Side-chain changes in a minibinder against a bacterial DUF465 domain-containing protein

The target was a bacterial DUF465 domain-containing protein: MPVKHDLLADLNLTREAFDEKKKTDPRLSTLHEKYNAIDAQVVEAESGSATDDQVTELRKKRLLTKDEIVDHLKA

The starting minibinder was: SLRRQRIILRFLRRVKRRLRSRRRGLRLFLKRERQIKRAFKNGAPPIRVFRALDKVRKIINRYAKSRRLKRALNQIMRAFT

Backbone model:
Amino acid sequence: MPVKHDLLADLNLTREAFDEKKKTDPRLSTLHEKYNAIDAQVVEAESGSATDDQVTELRKKRLLTKDEIVDHLKA
Amino acid sequence: SLRRQRIILRFLRRVKRRLRSRRRGLRLFLKRERQIKRAFKNGAPPIRVFRALDKVRKIINRYAKSRRLKRALNQIMRAFT
Repeated sequence: MPVKHDLLADLNLTREAFDEKKKTDPRLSTLHEKYNAIDAQVVEAESGSATDDQVTELRKKRLLTKDEIVDHLKA
Repeated sequence: SLRRQRIILRFLRRVKRRLRSRRRGLRLFLKRERQIKRAFKNGAPPIRVFRALDKVRKIINRYAKSRRLKRALNQIMRAFT
């Protein structure tokens, strides 16, 4: 069973706080959508058919998107 | 987190021990270990540790040939990246 990655825990934010920030921040909303799309690809790849290199590339993209969110929230 | 750093460093010691008799593999591994330790010391972005761990994955596959170490690294990368 694949392990789900929890973005909000890594950001140290509740769902309510994060949702509130998105209401007034279109960039954050866009980045969150990007993160969710990549995370779905990671979960699918981890569940069975992708090569190790394919899984690694998707994990990298997800991590870079998380870093963009973290950097954005610091500004 | 410091907990994530300690888990990774403990894993790296296991890989080093496995590679003690594999001179080429050990040399390549020590480069990546230094990169990871430097990244932790300097607070480098997580992508720096991720890239070094991917190189460690390839070193394990080629020189250590240990299913246990492969599974342990996958668990680390899955849980912390």

All structures and changes in binding described here were predicted, not measured.

Mutant 1 made four changes to the starting binder, the initial template: Ile47→Asp, Phe50→Tyr, Arg57→His and Asn74→Glu. Ile47 had touched the target's Lys60 and Leu64, Phe50 its Thr56, Arg59, Lys60 and Leu63, Arg57 its Asp52 and Asp53, and Asn74 its Arg59. The mutant was a far poorer predicted binder, with no reliable placement on the target. Putting a charge into a nonpolar contact while removing a salt bridge may have contributed.

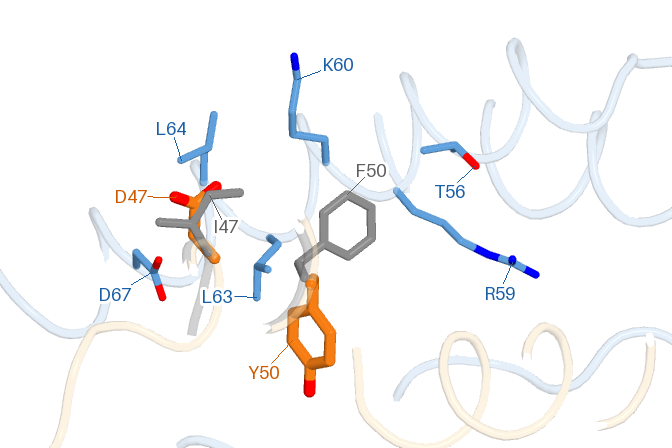
Phe50→Tyr and Ile47→Asp are overlaid on the template's pose near target Lys60, Leu63 and Leu64, with old side chains gray, new ones orange and target residues blue. These views use one predicted model apiece and draw its polar contacts as dashes; some don't hold up in repeat predictions, and the text doesn't count them.

Mutant 2 combined Arg4→Glu, Arg57→Phe, Arg78→Leu and Thr81→Tyr. The arginines had met target Asp10, Asp53 and Glu46, respectively, while Thr81 grazed target Arg59, Arg62 and Leu63. These changes were predicted to destabilize the complex greatly. No dependable structure emerged, perhaps because acidic target residues had lost their positive partners.

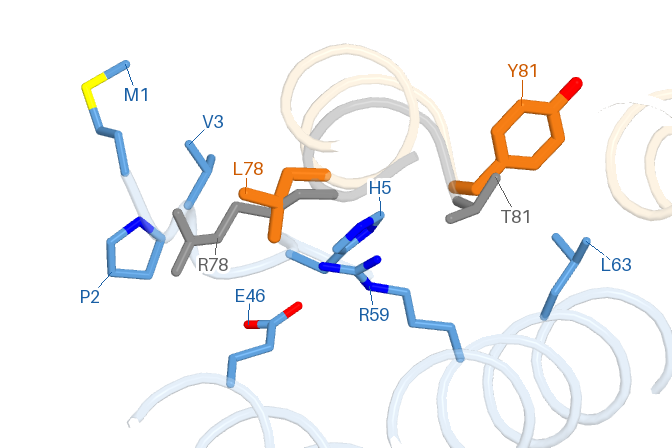
Arg78→Leu and Thr81→Tyr appear with target Val3, Glu46, Arg59 and Leu63.

Mutant 3 carried Arg4→Lys, Ile47→Phe, Asp54→Leu and Met77→Tyr. Binder Asp54 had rested against target Thr56, and Met77 had brushed target Arg59. Predicted binding was much poorer, and the model could not settle on an arrangement, leaving the individual effects unknown.

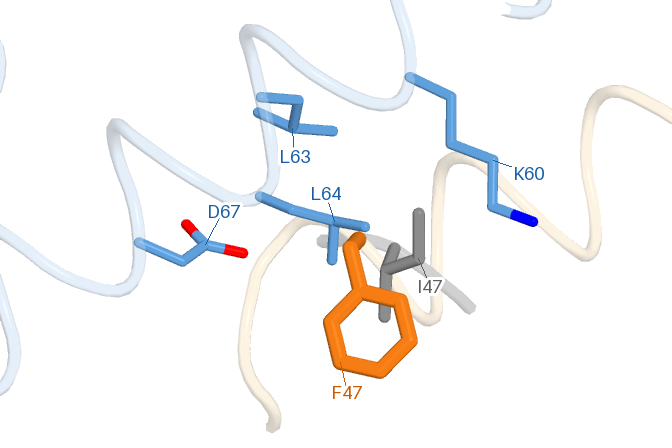
Ile47→Phe is shown beside target Lys60, Leu63 and Leu64.

Mutant 4 made only Ile47→Val, in the binder's third helix, where isoleucine lay against target Lys60 and Leu64. Predicted binding was essentially unchanged, and the template was retained. Valine contacted target Leu63 and Leu64, suggesting that a smaller branched hydrocarbon could serve this nonpolar patch about equally well.

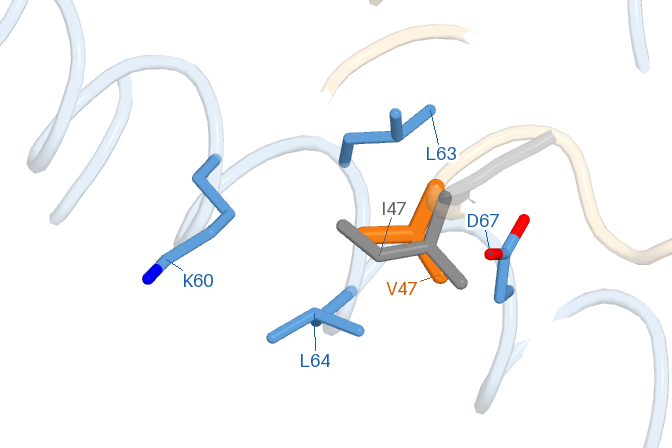
Ile47→Val is drawn with target Lys60, Leu63 and Leu64.

Mutant 5 introduced Pro46→Gly, Ile47→Arg, Phe50→Asn and Lys58→Met. The first three positions had together covered target Leu63, Leu64 and their neighbours, while Lys58 just reached target Asp53. This was a far poorer predicted binder, without a trustworthy position. Stripping nonpolar surface from the third helix was a plausible cause.

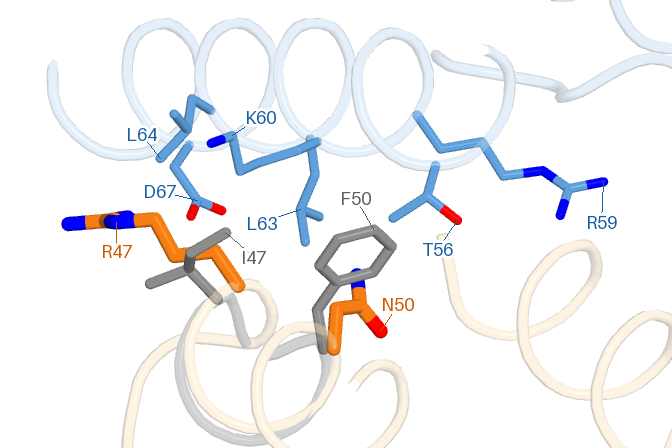
Phe50→Asn and Ile47→Arg are superimposed on the template's pose by target Thr56, Lys60 and Leu63.

Mutant 6 comprised Ile8→Val, Arg13→Glu, Ile47→Val and Met77→Phe. Ile8 and Arg13, in the first helix, had made no lasting target contact, and Met77 only a marginal one. The set was predicted to destabilize the complex. Val47 touched target Leu64, Phe77 lay against target Arg59, and binder Lys70 gained a salt bridge to target Asp52. These contacts did not explain the decline.

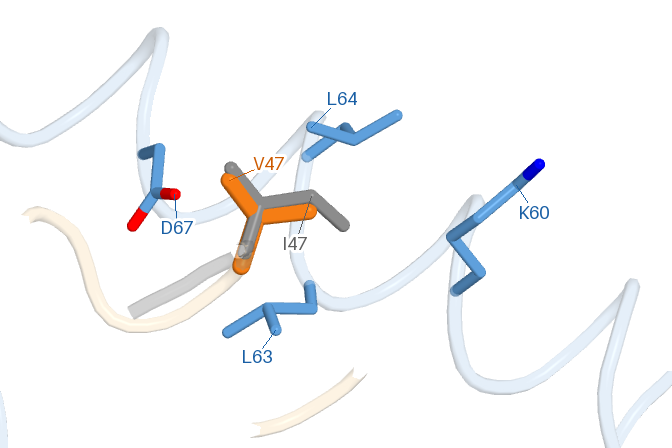
Ile47→Val appears near target Lys60, Leu63, Leu64 and Asp67.

Mutant 7 joined Phe50→Arg, Asp54→Asn, Lys58→Met and Arg78→Leu. Phe50 and Asp54 had shared target Thr56, and Arg78 had leaned on target Glu46. A much poorer predicted binder resulted, and its placement was uncertain. Arginine at position 50 might have been repelled by target Arg59 and Lys60, although that change was not isolated.

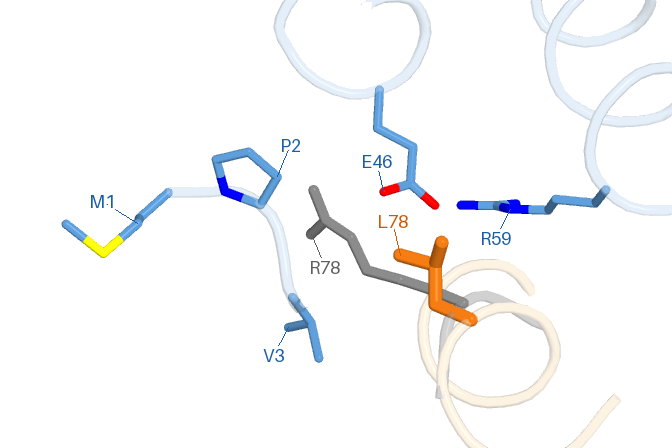
Arg78→Leu is laid onto the template's pose beside target Val3, Glu46 and Arg59.

Mutant 8 was Arg57→Ala alone. This third-helix arginine had lain against target Asp52 and formed a salt bridge with target Asp53. The mutant was a poorer predicted binder. Alanine made no persistent contact, and binder Asp54 also lost its contact with target Thr56. The long, positive side chain probably helped hold this stretch of helix against the acidic pair.

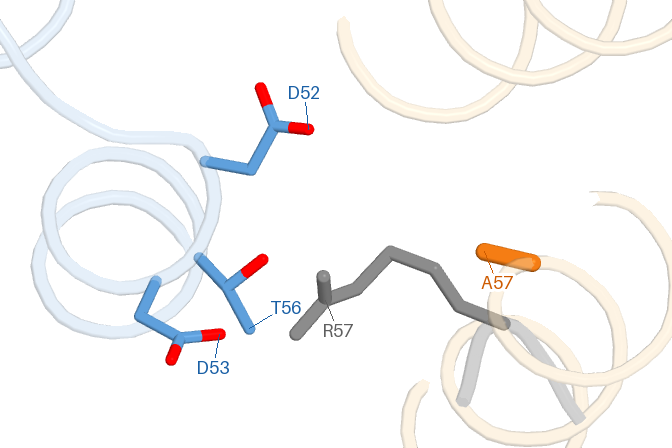
Arg57→Ala is shown with target Asp52, Asp53 and Thr56.

Mutant 9 contained Arg4→Gly, Ile47→Val, Arg57→Phe and Arg78→Val. Each of these arginines had contacted an acidic target residue. Severe destabilization was predicted, with no credible docking. Since Val47 had been tolerated alone, the arginine replacements were the likelier cause.

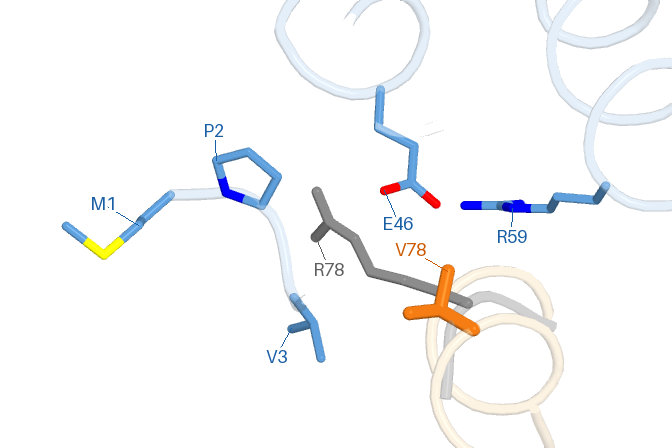
Arg78→Val is overlaid on the template's pose near target Val3, Glu46 and Arg59.

Mutant 10 brought together Ile47→Trp, Phe50→Ile, Arg57→Ala and Met77→Phe, at positions that had faced the target from Asp52 to Leu64. It was a far poorer predicted binder and could not be placed reliably. Reshaping the nonpolar contacts may have compounded the loss of Arg57.

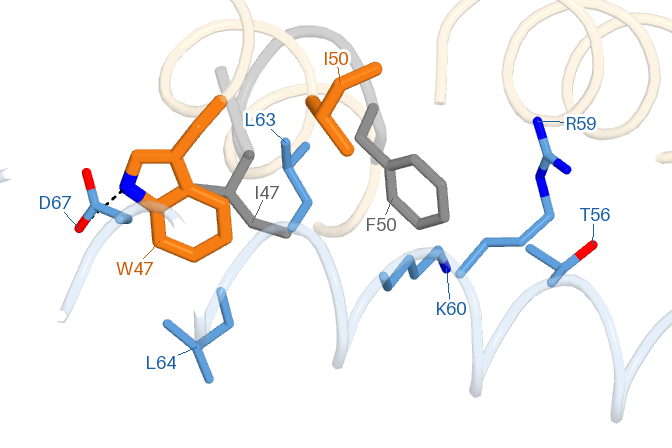
Ile47→Trp and Phe50→Ile are drawn against target Arg59, Lys60, Leu63 and Leu64.

Mutant 11 made the single change Asp54→Asn, where the third helix met target Thr56. This was predicted to destabilize the complex greatly, and no convincing bound structure remained. Asparagine is close to aspartate in size, so the carboxylate's charge or its ability to accept hydrogen bonds probably mattered. The contact alone did not explain so large an effect.

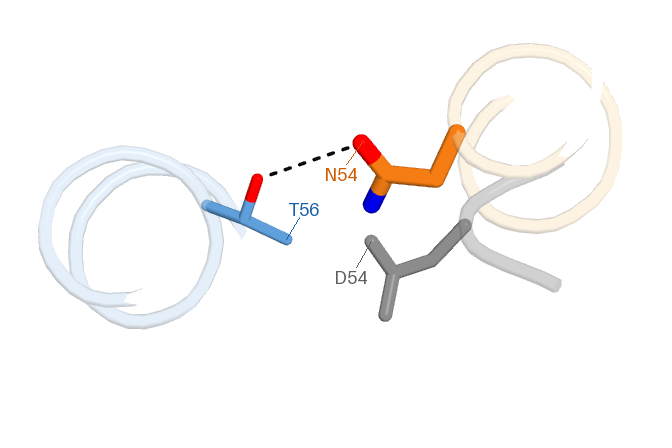
Asp54→Asn appears beside target Thr56.

Mutant 12 made Thr81→Gln at the binder's C-terminus, where threonine had only skimmed target Arg59, Arg62 and Leu63. It was a better predicted binder and became the template. Gln81 contacted target Asp6 and Arg62 and made a backbone hydrogen bond with target Tyr35. Binder Ile47 also gained contact with target Leu63, and binder Arg4 no longer sat near the like-charged target Lys66. The longer side chain may have helped seat a loose end.

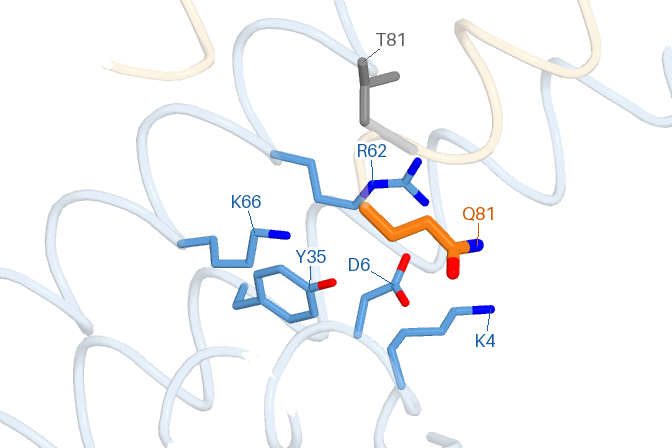
Thr81→Gln is shown with the old binder laid onto the new pose, near target Asp6, Tyr35 and Arg62.

Mutant 13 added Met77→Phe in the fourth helix, where methionine lightly touched target Thr56 and Arg59. Predicted binding was poorer than the new template's. Phe77 settled against target Arg59 while binder Arg78 lost its contact there, so the ring may have displaced a useful interaction.

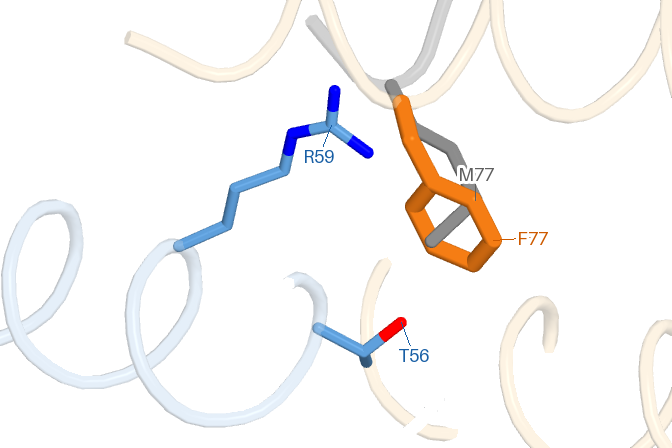
Met77→Phe is drawn with target Thr56 and Arg59.

Mutant 14 combined Arg51→Leu, Asn61→Asp, Met77→Phe and Gln81→Phe. Arg51 had grazed target Lys60, Asn61 had no regular partner, Met77 had brushed target Thr56 and Arg59, and Gln81 had engaged target Asp6, Tyr35 and Arg62. Together the changes were predicted to stabilize the complex, and all four entered the template. The binder shifted, placing Phe81 on target Leu63 and Phe77 on target Arg59. Binder Asp54 gained a hydrogen bond to target Thr56, and binder Lys70 a salt bridge to target Asp52. These gains may have outweighed reduced packing at binder positions 46 and 47 and the new Asp61's closeness to target Asp52. No single change could be credited, and Phe77 alone had been unfavorable.

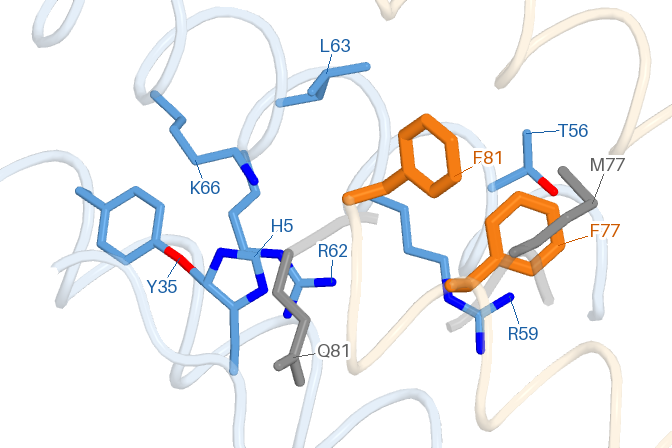
Gln81→Phe and Met77→Phe appear with target Tyr35, Arg59, Arg62 and Leu63.

Mutant 15 carried Arg4→Ser, Lys70→Asn, Asn74→Trp and Arg78→Val. Arg4 now scarcely reached target Asp10. In the fourth helix, Lys70 and Arg78 formed salt bridges with target Asp52 and Asp39, respectively, and Asn74 hydrogen-bonded to target Arg59. The mutant was a much poorer predicted binder. Trp74 lay against target Asp52 and Val55, but Asn70 and Val78 made only glancing contact, and binder Asp54 lost its hydrogen bond. Added bulk apparently could not replace the polar network.

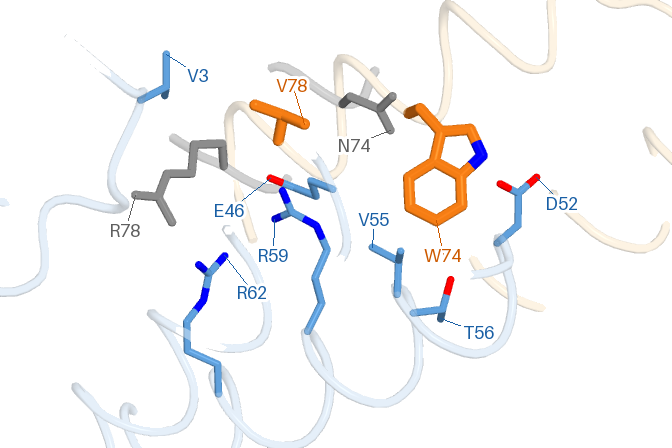
Arg78→Val and Asn74→Trp are shown among target Val3, Asp52, Val55 and Arg59.

Mutant 16 introduced Phe50→Asp, Asp54→Leu, Gln75→Thr and Phe77→Asp. Both rings had touched target Arg59, Asp54 had bonded to target Thr56, and Gln75 had skimmed target Met1. The complex was predicted to be greatly destabilized. The binder moved, and although Asp50 and Asp77 formed salt bridges with target Lys66 and Arg59, binder Arg57 left its acidic partners and approached target Arg59. The new ion pairs seemingly did not repay the loss of the earlier arrangement.

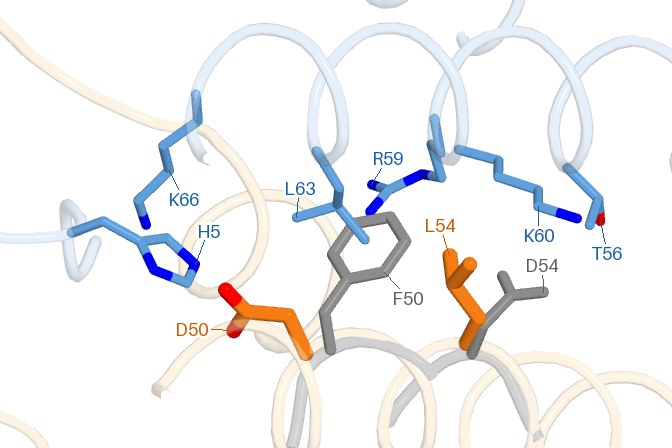
Phe50→Asp and Asp54→Leu are drawn with the old binder laid onto the new pose, near target Thr56, Lys60, Leu63 and Lys66.

Mutant 17 comprised Pro46→Tyr, Arg57→Tyr, Gln75→Arg and Phe77→Asp. Pro46 and Gln75 had been peripheral, whereas Arg57 bridged target Asp52 and Asp53 and Phe77 rested on target Arg59. Predicted binding was far poorer, with no well-defined complex. Losing Arg57 probably contributed, given the earlier alanine result.

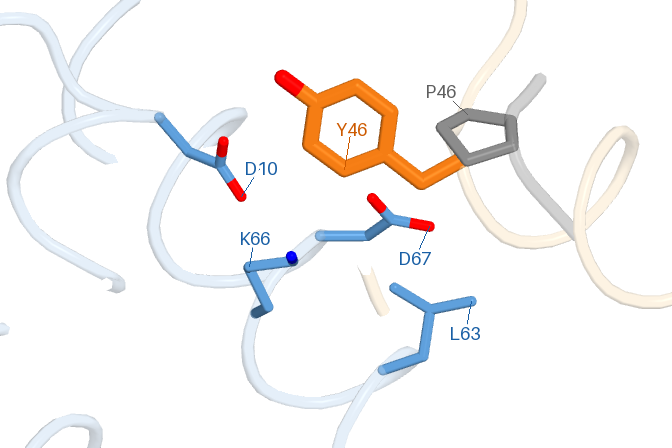
Pro46→Tyr appears near target Asp10, Leu63, Lys66 and Asp67.

The best design was mutant 14, a far better predicted binder than the start, from which it differed by Arg51→Leu, Asn61→Asp, Met77→Phe and Thr81→Phe: SLRRQRIILRFLRRVKRRLRSRRRGLRLFLKRERQIKRAFKNGAPPIRVFLALDKVRKIIDRYAKSRRLKRALNQIFRAFF

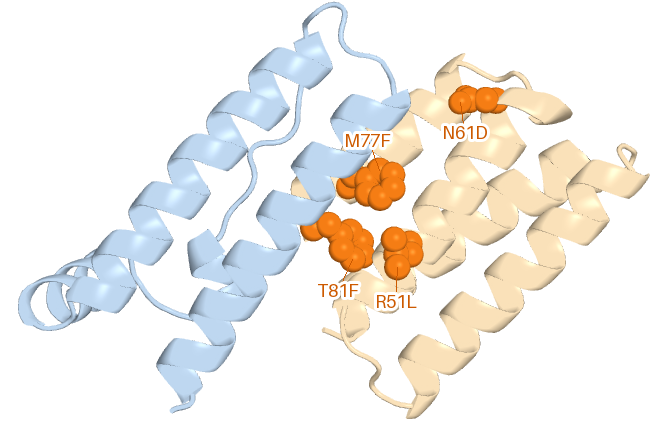
The whole final complex is shown with the target pale blue, the binder pale orange and side chains differing from the start as orange spheres.

The predictions favored a binder that matched both the nonpolar and the charged parts of the target between Asp52 and Leu64. On the binder's third helix, this meant isoleucine or valine at 47 and phenylalanine at 50 near target Lys60 and Leu63, aspartate at 54 facing target Thr56, and arginine at 57 facing target Asp52 and Asp53. Single changes supported the choices at 47, 54 and 57, whereas Phe50 was only ever replaced alongside other residues.

On the fourth helix and terminus, the favored design had positive side chains at 70 and 78 for target Asp52 and Asp39, a hydrogen-bonding asparagine at 74 for target Arg59, and phenylalanines at 77 and 81 for target Arg59 and Leu63. Those rings were favored only within a combination, while glutamine at 81 improved on threonine by itself. The predictions argued against replacing Asp54 even with asparagine, removing the basic residues that paired with target acids, or putting charges at 47 and 50.